The target is an ArsR-type helix-turn-helix domain protein from Acetobacteraceae. The site spans several helices and the neighboring beta strands, and the binder is a nanobody.

Target sequence: MSTLTPESARTLSEFLKVYTQPQRLLILDTLLRGERAVSDIESQTGVTQPTLSQQLATLRRAGVIVARRKSRAIFYALASDAETRRVRLLLGVANDASLPADAGSPYLCTASSPRRESGASFARVHPLL

Starting nanobody: QVQLQESGGGLEQPGGSLRLSCATSGVTSNINVIGWYRQAPGKQRELVATFYFRFGPLYADFVEGRFTISRDNAKNTVYLQMNGLRPEDTAVYYCHALADDEDDPITEHYWGQGTQVTVSS

Here is the predicted structure of the unmutated complex.
Amino acid sequence: MSTLTPESARTLSEFLKVYTQPQRLLILDTLLRGERAVSDIESQTGVTQPTLSQQLATLRRAGVIVARRKSRAIFYALASDAETRRVRLLLGVANDASLPADAGSPYLCTASSPRRESGASFARVHPLL
Amino acid sequence: QVQLQESGGGLEQPGGSLRLSCATSGVTSNINVIGWYRQAPGKQRELVATFYFRFGPLYADFVEGRFTISRDNAKNTVYLQMNGLRPEDTAVYYCHALADDEDDPITEHYWGQGTQVTVSS
Repeated sequence: MSTLTPESARTLSEFLKVYTQPQRLLILDTLLRGERAVSDIESQTGVTQPTLSQQLATLRRAGVIVARRKSRAIFYALASDAETRRVRLLLGVANDASLPADAGSPYLCTASSPRRESGASFARVHPLL
Repeated sequence: QVQLQESGGGLEQPGGSLRLSCATSGVTSNINVIGWYRQAPGKQRELVATFYFRFGPLYADFVEGRFTISRDNAKNTVYLQMNGLRPEDTAVYYCHALADDEDDPITEHYWGQGTQVTVSS
């Protein structure tokens, strides 16, 4: 996107704060694995009432999660594929915190696939798409 | 219940501009988010931009700074200003709202009828 401005940085910061409260991170991690009833969220996260309801309402009103009635229970899910991707990225940062970016490891993670790097000695050997 | 009405679509040349509107009416719920989506023929509907009423706008990567969402609270309308239009922006554009009541946690989903945007190739 465009370079961040002070205003867009503030907007992004306020947006990220919705996700990054510890109890909300726990709730969001549970929802990455699929739609969950309130009781399942409580048992898997350890966040108890009334705090759980408050955190769920905050996330719902921010548009991060949605609720629907199924049978006799209320189920929560991430609001969209975009929200799911965002939550996965945010949680992945924490999981990679101990991994140094030594010596260009990011360059080796299938980023460039051989489709366009054909110029080396093996370029003539794969007449690829 | 909420009703959404899009307008502002039309035919434009590459590099041109259009401003789409999403007017909301019949509001008995709190609208939390309005998203703009688009669907080209034979393609799946894809998110263009999301306006979070609490936090402001976020955009899909392909927008590349060309589109801007704004809101006019007095008219209950959210706009999508589309600049630098390209042929690949040709699609039906829909607005979508997520809403709820203060007393009922169930999320309500509303879609508009769509407005056609066509950019000549």

All structures and binding outcomes here are computed, not measured. Numbering runs sequentially along each chain, without an antibody scheme. Each trial edits the parent sequence, meaning the best nanobody so far.

Trial 1, L98M/T107R, is predicted to impair binding severely. In the parent's CDR3, Leu98 and Thr107 both rest against target Val66, and Thr107 hydrogen-bonds to the strand backbone at target Ala67. The variant cannot be placed reliably, so its contacts are unknown. Longer side chains may crowd the strand, but either edit could be responsible.

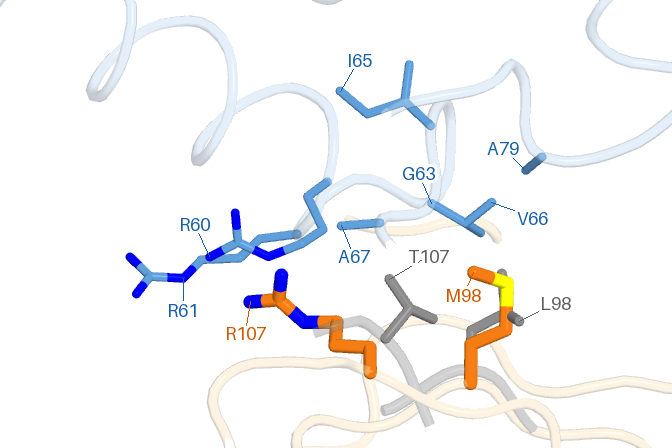
L98M/T107R is overlaid on the parent's pose near target Val66 and Ala67, with old side chains gray, new ones orange and target residues blue. In every panel, a dashed line is a polar contact in that particular model; some don't hold up in repeat predictions, and the text doesn't count them.

Trial 2, L58F, is predicted to improve binding and is carried forward. This CDR2 position touches target Phe15 before and after, although the nanobody shifts. An aromatic ring plausibly offers this helical patch more surface than leucine does.

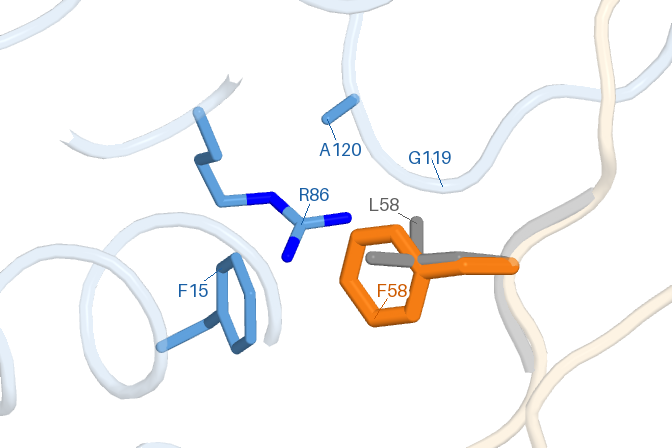
L58F is shown near target Phe15 and Arg86, with the old binder overlaid on the new pose.

With R54E/P57E in trial 3, computed binding goes down sharply. In CDR2, Arg54 only grazed the target, whereas Glu54 forms a salt bridge with target Arg61; position 57 makes no lasting contact either way. However, the nanobody moves, gaining some contacts but losing others, including binder Val33 against target Gly63 and binder Leu98 against target Val66. The rearrangement may cost more than the new charge pair provides.

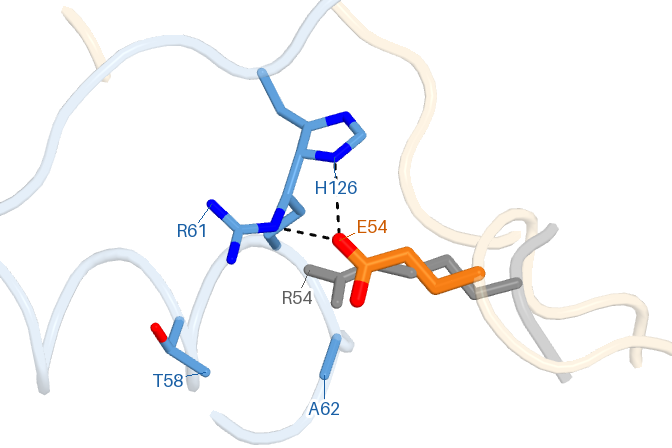
R54E is shown with target Thr58, Arg61 and Ala62.

In trial 4, F53I/P105I/I106L comes out ahead in the prediction and becomes the parent sequence. In CDR3, Leu106 keeps isoleucine's contacts with target Arg68, Arg69 and Ile74 and adds Ala67. Binder Pro105 lay against target Ile74, while Ile105 makes a backbone hydrogen bond to target Arg60. Next door, binder Asp104 trades its salt bridge to target Arg69 for bridges to Arg60 and Arg61. Removing proline may let the loop settle differently, but no edit is isolated, including the one at CDR2 position 53, which has no persistent contact.

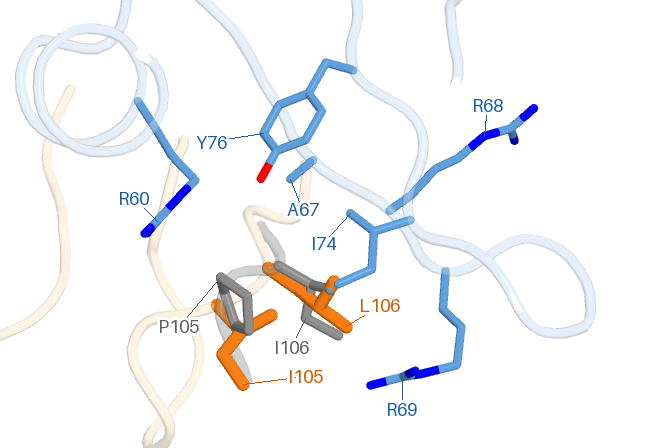
P105I and I106L are shown with target Arg60, Ala67, Arg68, Arg69 and Ile74.

Trial 5 makes N32G, and the variant is predicted to bind far more weakly. Asn32 in CDR1 leaned on target Arg61 and hydrogen-bonded to the backbone of target Arg60. Glycine keeps neither contact and the pose changes, suggesting that asparagine helps seat the nanobody on this helix.

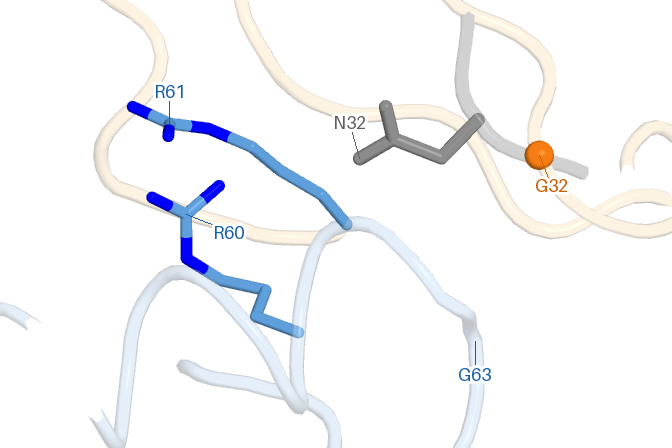
N32G is shown with target Arg60, Arg61 and Gly63.

In trial 6, I105E/T107G falls far behind in the prediction. Binder Glu105 forms salt bridges with target Arg60 and Arg61, but binder Asp104 loses its own as the pose shifts, so one acid seems merely to displace another. Binder Gly107 retains the backbone pairing with target Ala67 but lacks threonine's packing against Arg60 and Val66. Either change could explain the loss.

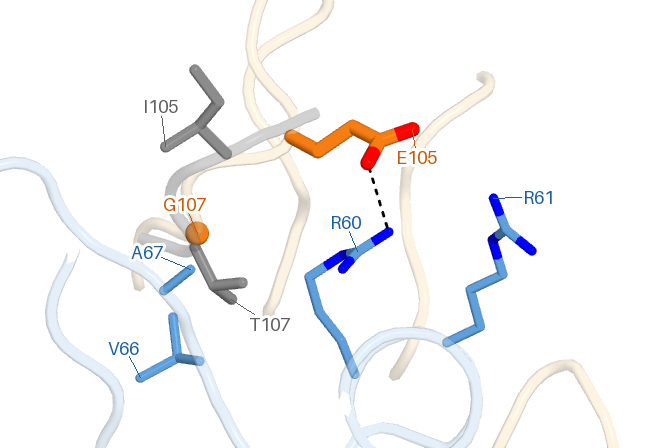
I105E/T107G is shown with target Arg60, Arg61, Val66 and Ala67, with the old binder overlaid on the new pose.

Trial 7 introduces F55Y/F58W, and computed binding goes up, so both edits join the parent sequence. Binder Tyr55 keeps the ring's contacts with target Glu14, Phe15 and Val18 and also reaches Ala62. Binder residue 58 now lies against target Ala82 instead of Phe15, and framework Asp61 gains a salt bridge to target Arg85. Larger aromatics may fill the space beside these helices better, though this trial alone cannot divide the credit.

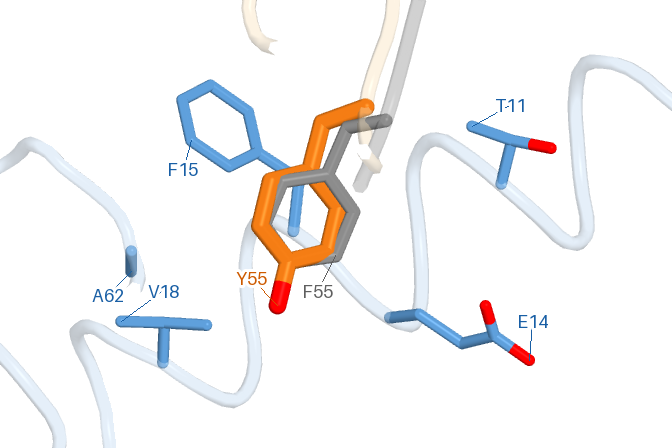
F55Y is shown with target Glu14, Phe15, Val18 and Ala62.

Trial 8, W58L, is predicted to impair binding greatly. Restoring leucine moves this position's contact from target Ala82 back to Phe15. Together with trial 2, this suggests that a broad aromatic side chain matters more here than simply touching Phe15.

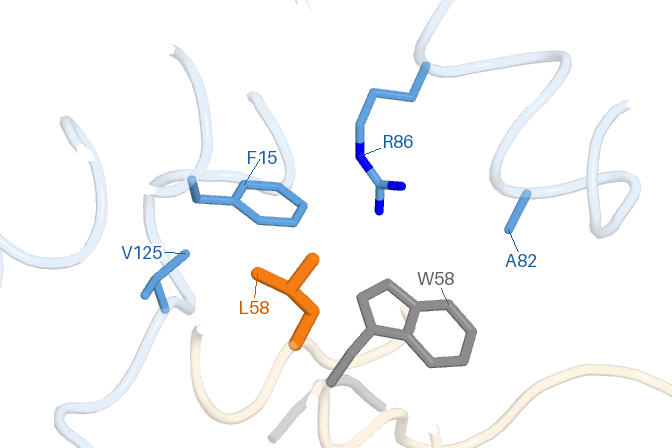
W58L is shown with target Phe15, Ala82 and Arg86.

In trial 9, L106E comes out behind in the prediction. Binder Glu106 still touches target Arg68 and hydrogen-bonds to the backbone of Arg69, but gives up leucine's contacts with Ala67 and Ile74. No salt bridge forms with either arginine. Despite the positive charges nearby, this spot appears to prefer nonpolar packing.

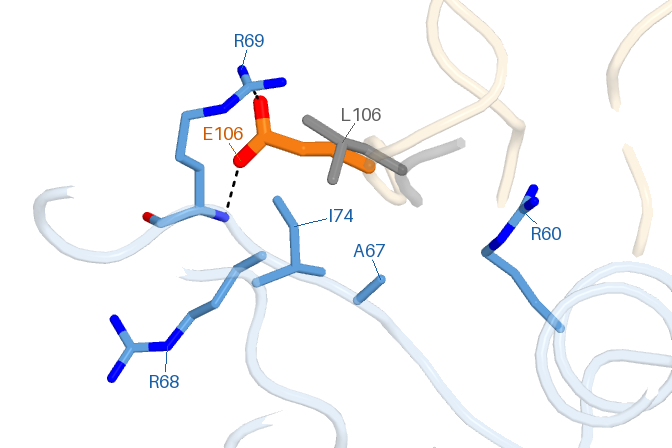
L106E is shown with target Ala67, Arg68, Arg69 and Ile74.

Trial 10 combines Y52G/D104K/L106F, and computed binding drops steeply. In CDR2, glycine removes Tyr52's contact with target Phe15 and its hydrogen bonds to target Glu83 and Arg86. Binder Lys104 keeps the backbone hydrogen bond to target Arg60 but cannot form aspartate's salt bridges, and binder Phe106 touches target Arg69 in place of Ala67. With the pose also moving, the blame cannot be assigned to one edit.

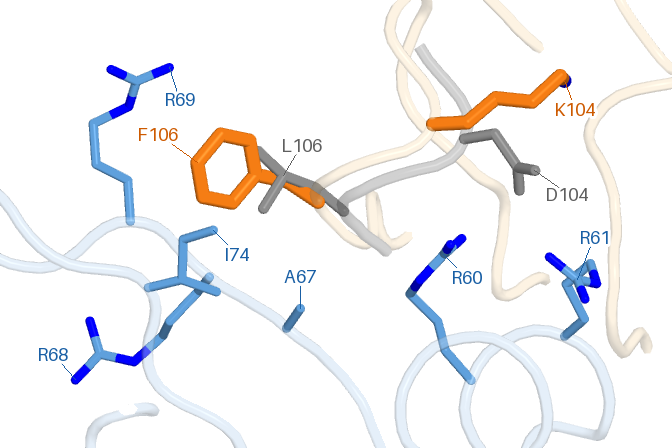
D104K and L106F are shown with target Arg60, Arg61, Arg68, Arg69 and Ile74.

Trial 11, Y55F, leaves predicted binding about the same, and the parent sequence keeps tyrosine. Both rings contact target Glu14, Phe15, Val18 and Ala62, so the hydroxyl seems dispensable. That points to binder Trp58 as the likely source of the gain in trial 7.

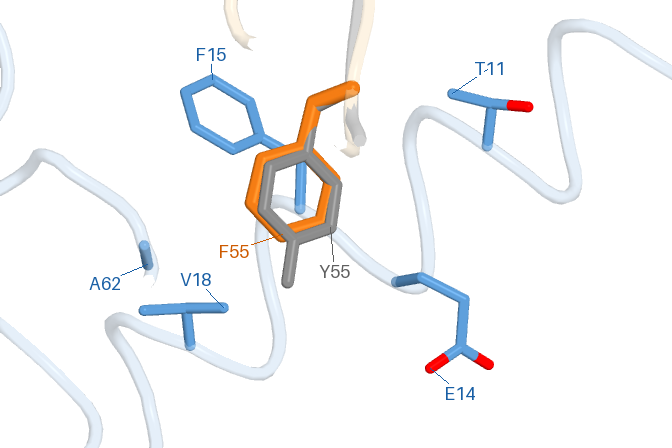
Y55F is shown with target Glu14, Phe15, Val18 and Ala62.

In trial 12, Y52W/Y55M is predicted to bind much more weakly. Binder Trp52 still hydrogen-bonds to target Glu83 and reaches Gly63, but loses Phe15 and Arg86. Binder Met55 touches only target Phe15, leaving the rest of the ring's patch uncovered. Both edits may spoil the fit, one through a differently shaped ring and the other through a narrow, flexible chain.

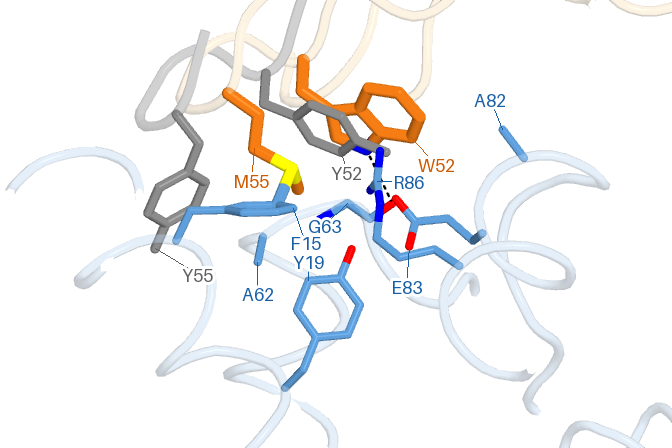
Y52W/Y55M is shown with target Phe15, Gly63, Glu83 and Arg86.

Trial 13, Y55D/I105V, comes out far behind in the prediction. Binder Asp55 merely brushes target Val18, and binder Val105 touches target Ile74 instead of bonding to Arg60. The nanobody shifts, and its Tyr52 leaves target Phe15. A short acid is probably a poor match for a largely nonpolar patch bordered by target Glu14, though the edits are not separated here.

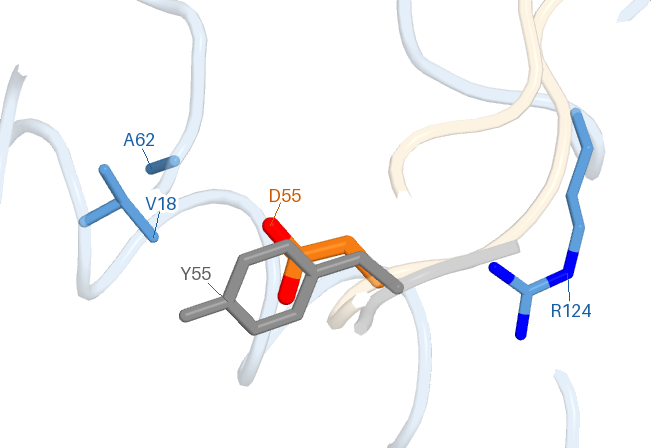
Y55D is shown near target Val18 and Ala62, with the old binder overlaid on the new pose.

With I105L/L106V/T107G in trial 14, computed binding goes down by a large margin. Binder Leu105 touches target Arg60 without the former hydrogen bond, binder Val106 reaches only target Arg68, and binder Gly107 keeps just its backbone pairing with target Ala67. The pose changes, and binder Asp104 loses its bonds to target Arg60. As in trial 6, backbone pairing seems insufficient without the surrounding side-chain contacts.

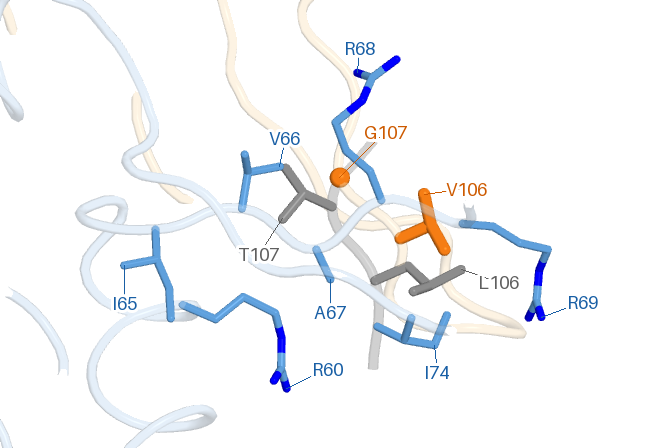
L106V and T107G are shown with target Val66, Ala67, Arg68 and Ile74.

Trial 15, H109F, makes no clear difference to predicted binding and is not kept. In CDR3, Phe109 preserves histidine's contact with target Val66 and adds Arg68. Either ring appears adequate, and the extra contact brings no evident benefit.

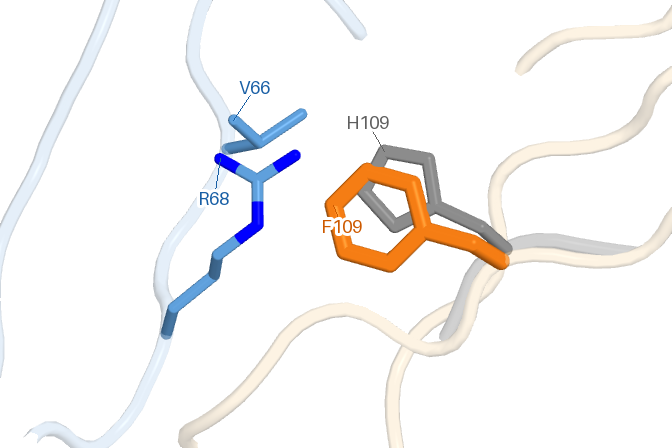
H109F is shown with target Val66 and Arg68.

In trial 16, I105V comes out about level in the prediction, so isoleucine stays. Both residues bond to target Arg60 through their backbone, which shortening the side chain need not disturb. This makes Y55D the likelier cause of the loss in trial 13.

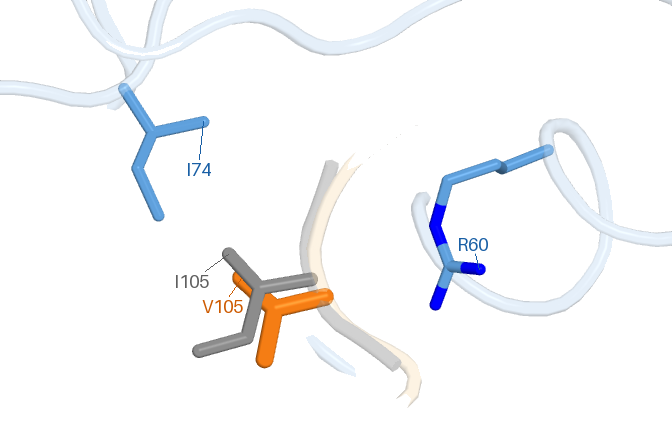
I105V is shown near target Arg60 and Ile74, with the old binder overlaid on the new pose.

The best design overall comes from trial 7 and carries F53I/F55Y/L58W/P105I/I106L relative to the start. It is predicted to bind far more tightly than the starting nanobody, and its interface is modelled with confidence.

Final nanobody: QVQLQESGGGLEQPGGSLRLSCATSGVTSNINVIGWYRQAPGKQRELVATFYIRYGPWYADFVEGRFTISRDNAKNTVYLQMNGLRPEDTAVYYCHALADDEDDILTEHYWGQGTQVTVSS

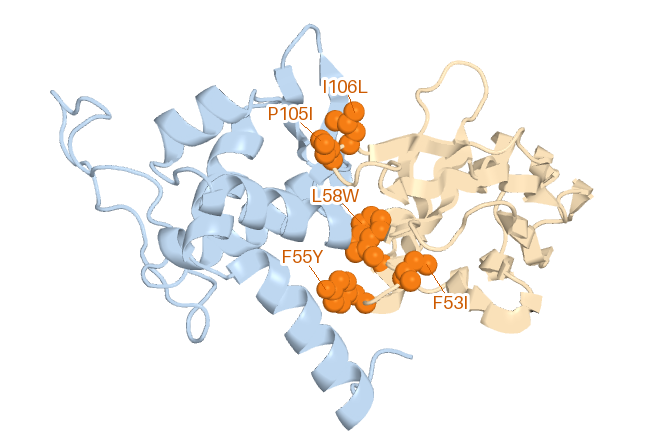
The final complex is shown with the target pale blue, the binder pale orange and side chains that differ from the start as orange spheres.

Against this target, the predictions favor an aromatic CDR2 on the helices. That means tyrosine or phenylalanine at binder position 55 over target Phe15 and Val18, and tryptophan at 58 against target Ala82. Binder Tyr52, bonded to target Glu83 and Arg86, also looks worth keeping, although it was only changed alongside other residues.

Around target Arg60 and Arg61, the favored design uses binder Asn32 and the acids Asp100 and Asp104, with isoleucine or valine at 105. Along the target's strands, it uses nonpolar Leu106 and a Thr107 that supplies both packing and hydrogen bonds, while binder position 109 accepts histidine or phenylalanine.

The predictions argue against glycine at contact positions, nonaromatic replacements at 55 or 58, and adding acids simply because the site is rich in arginine. A new salt bridge is not expected to help if it comes at the expense of the existing fit.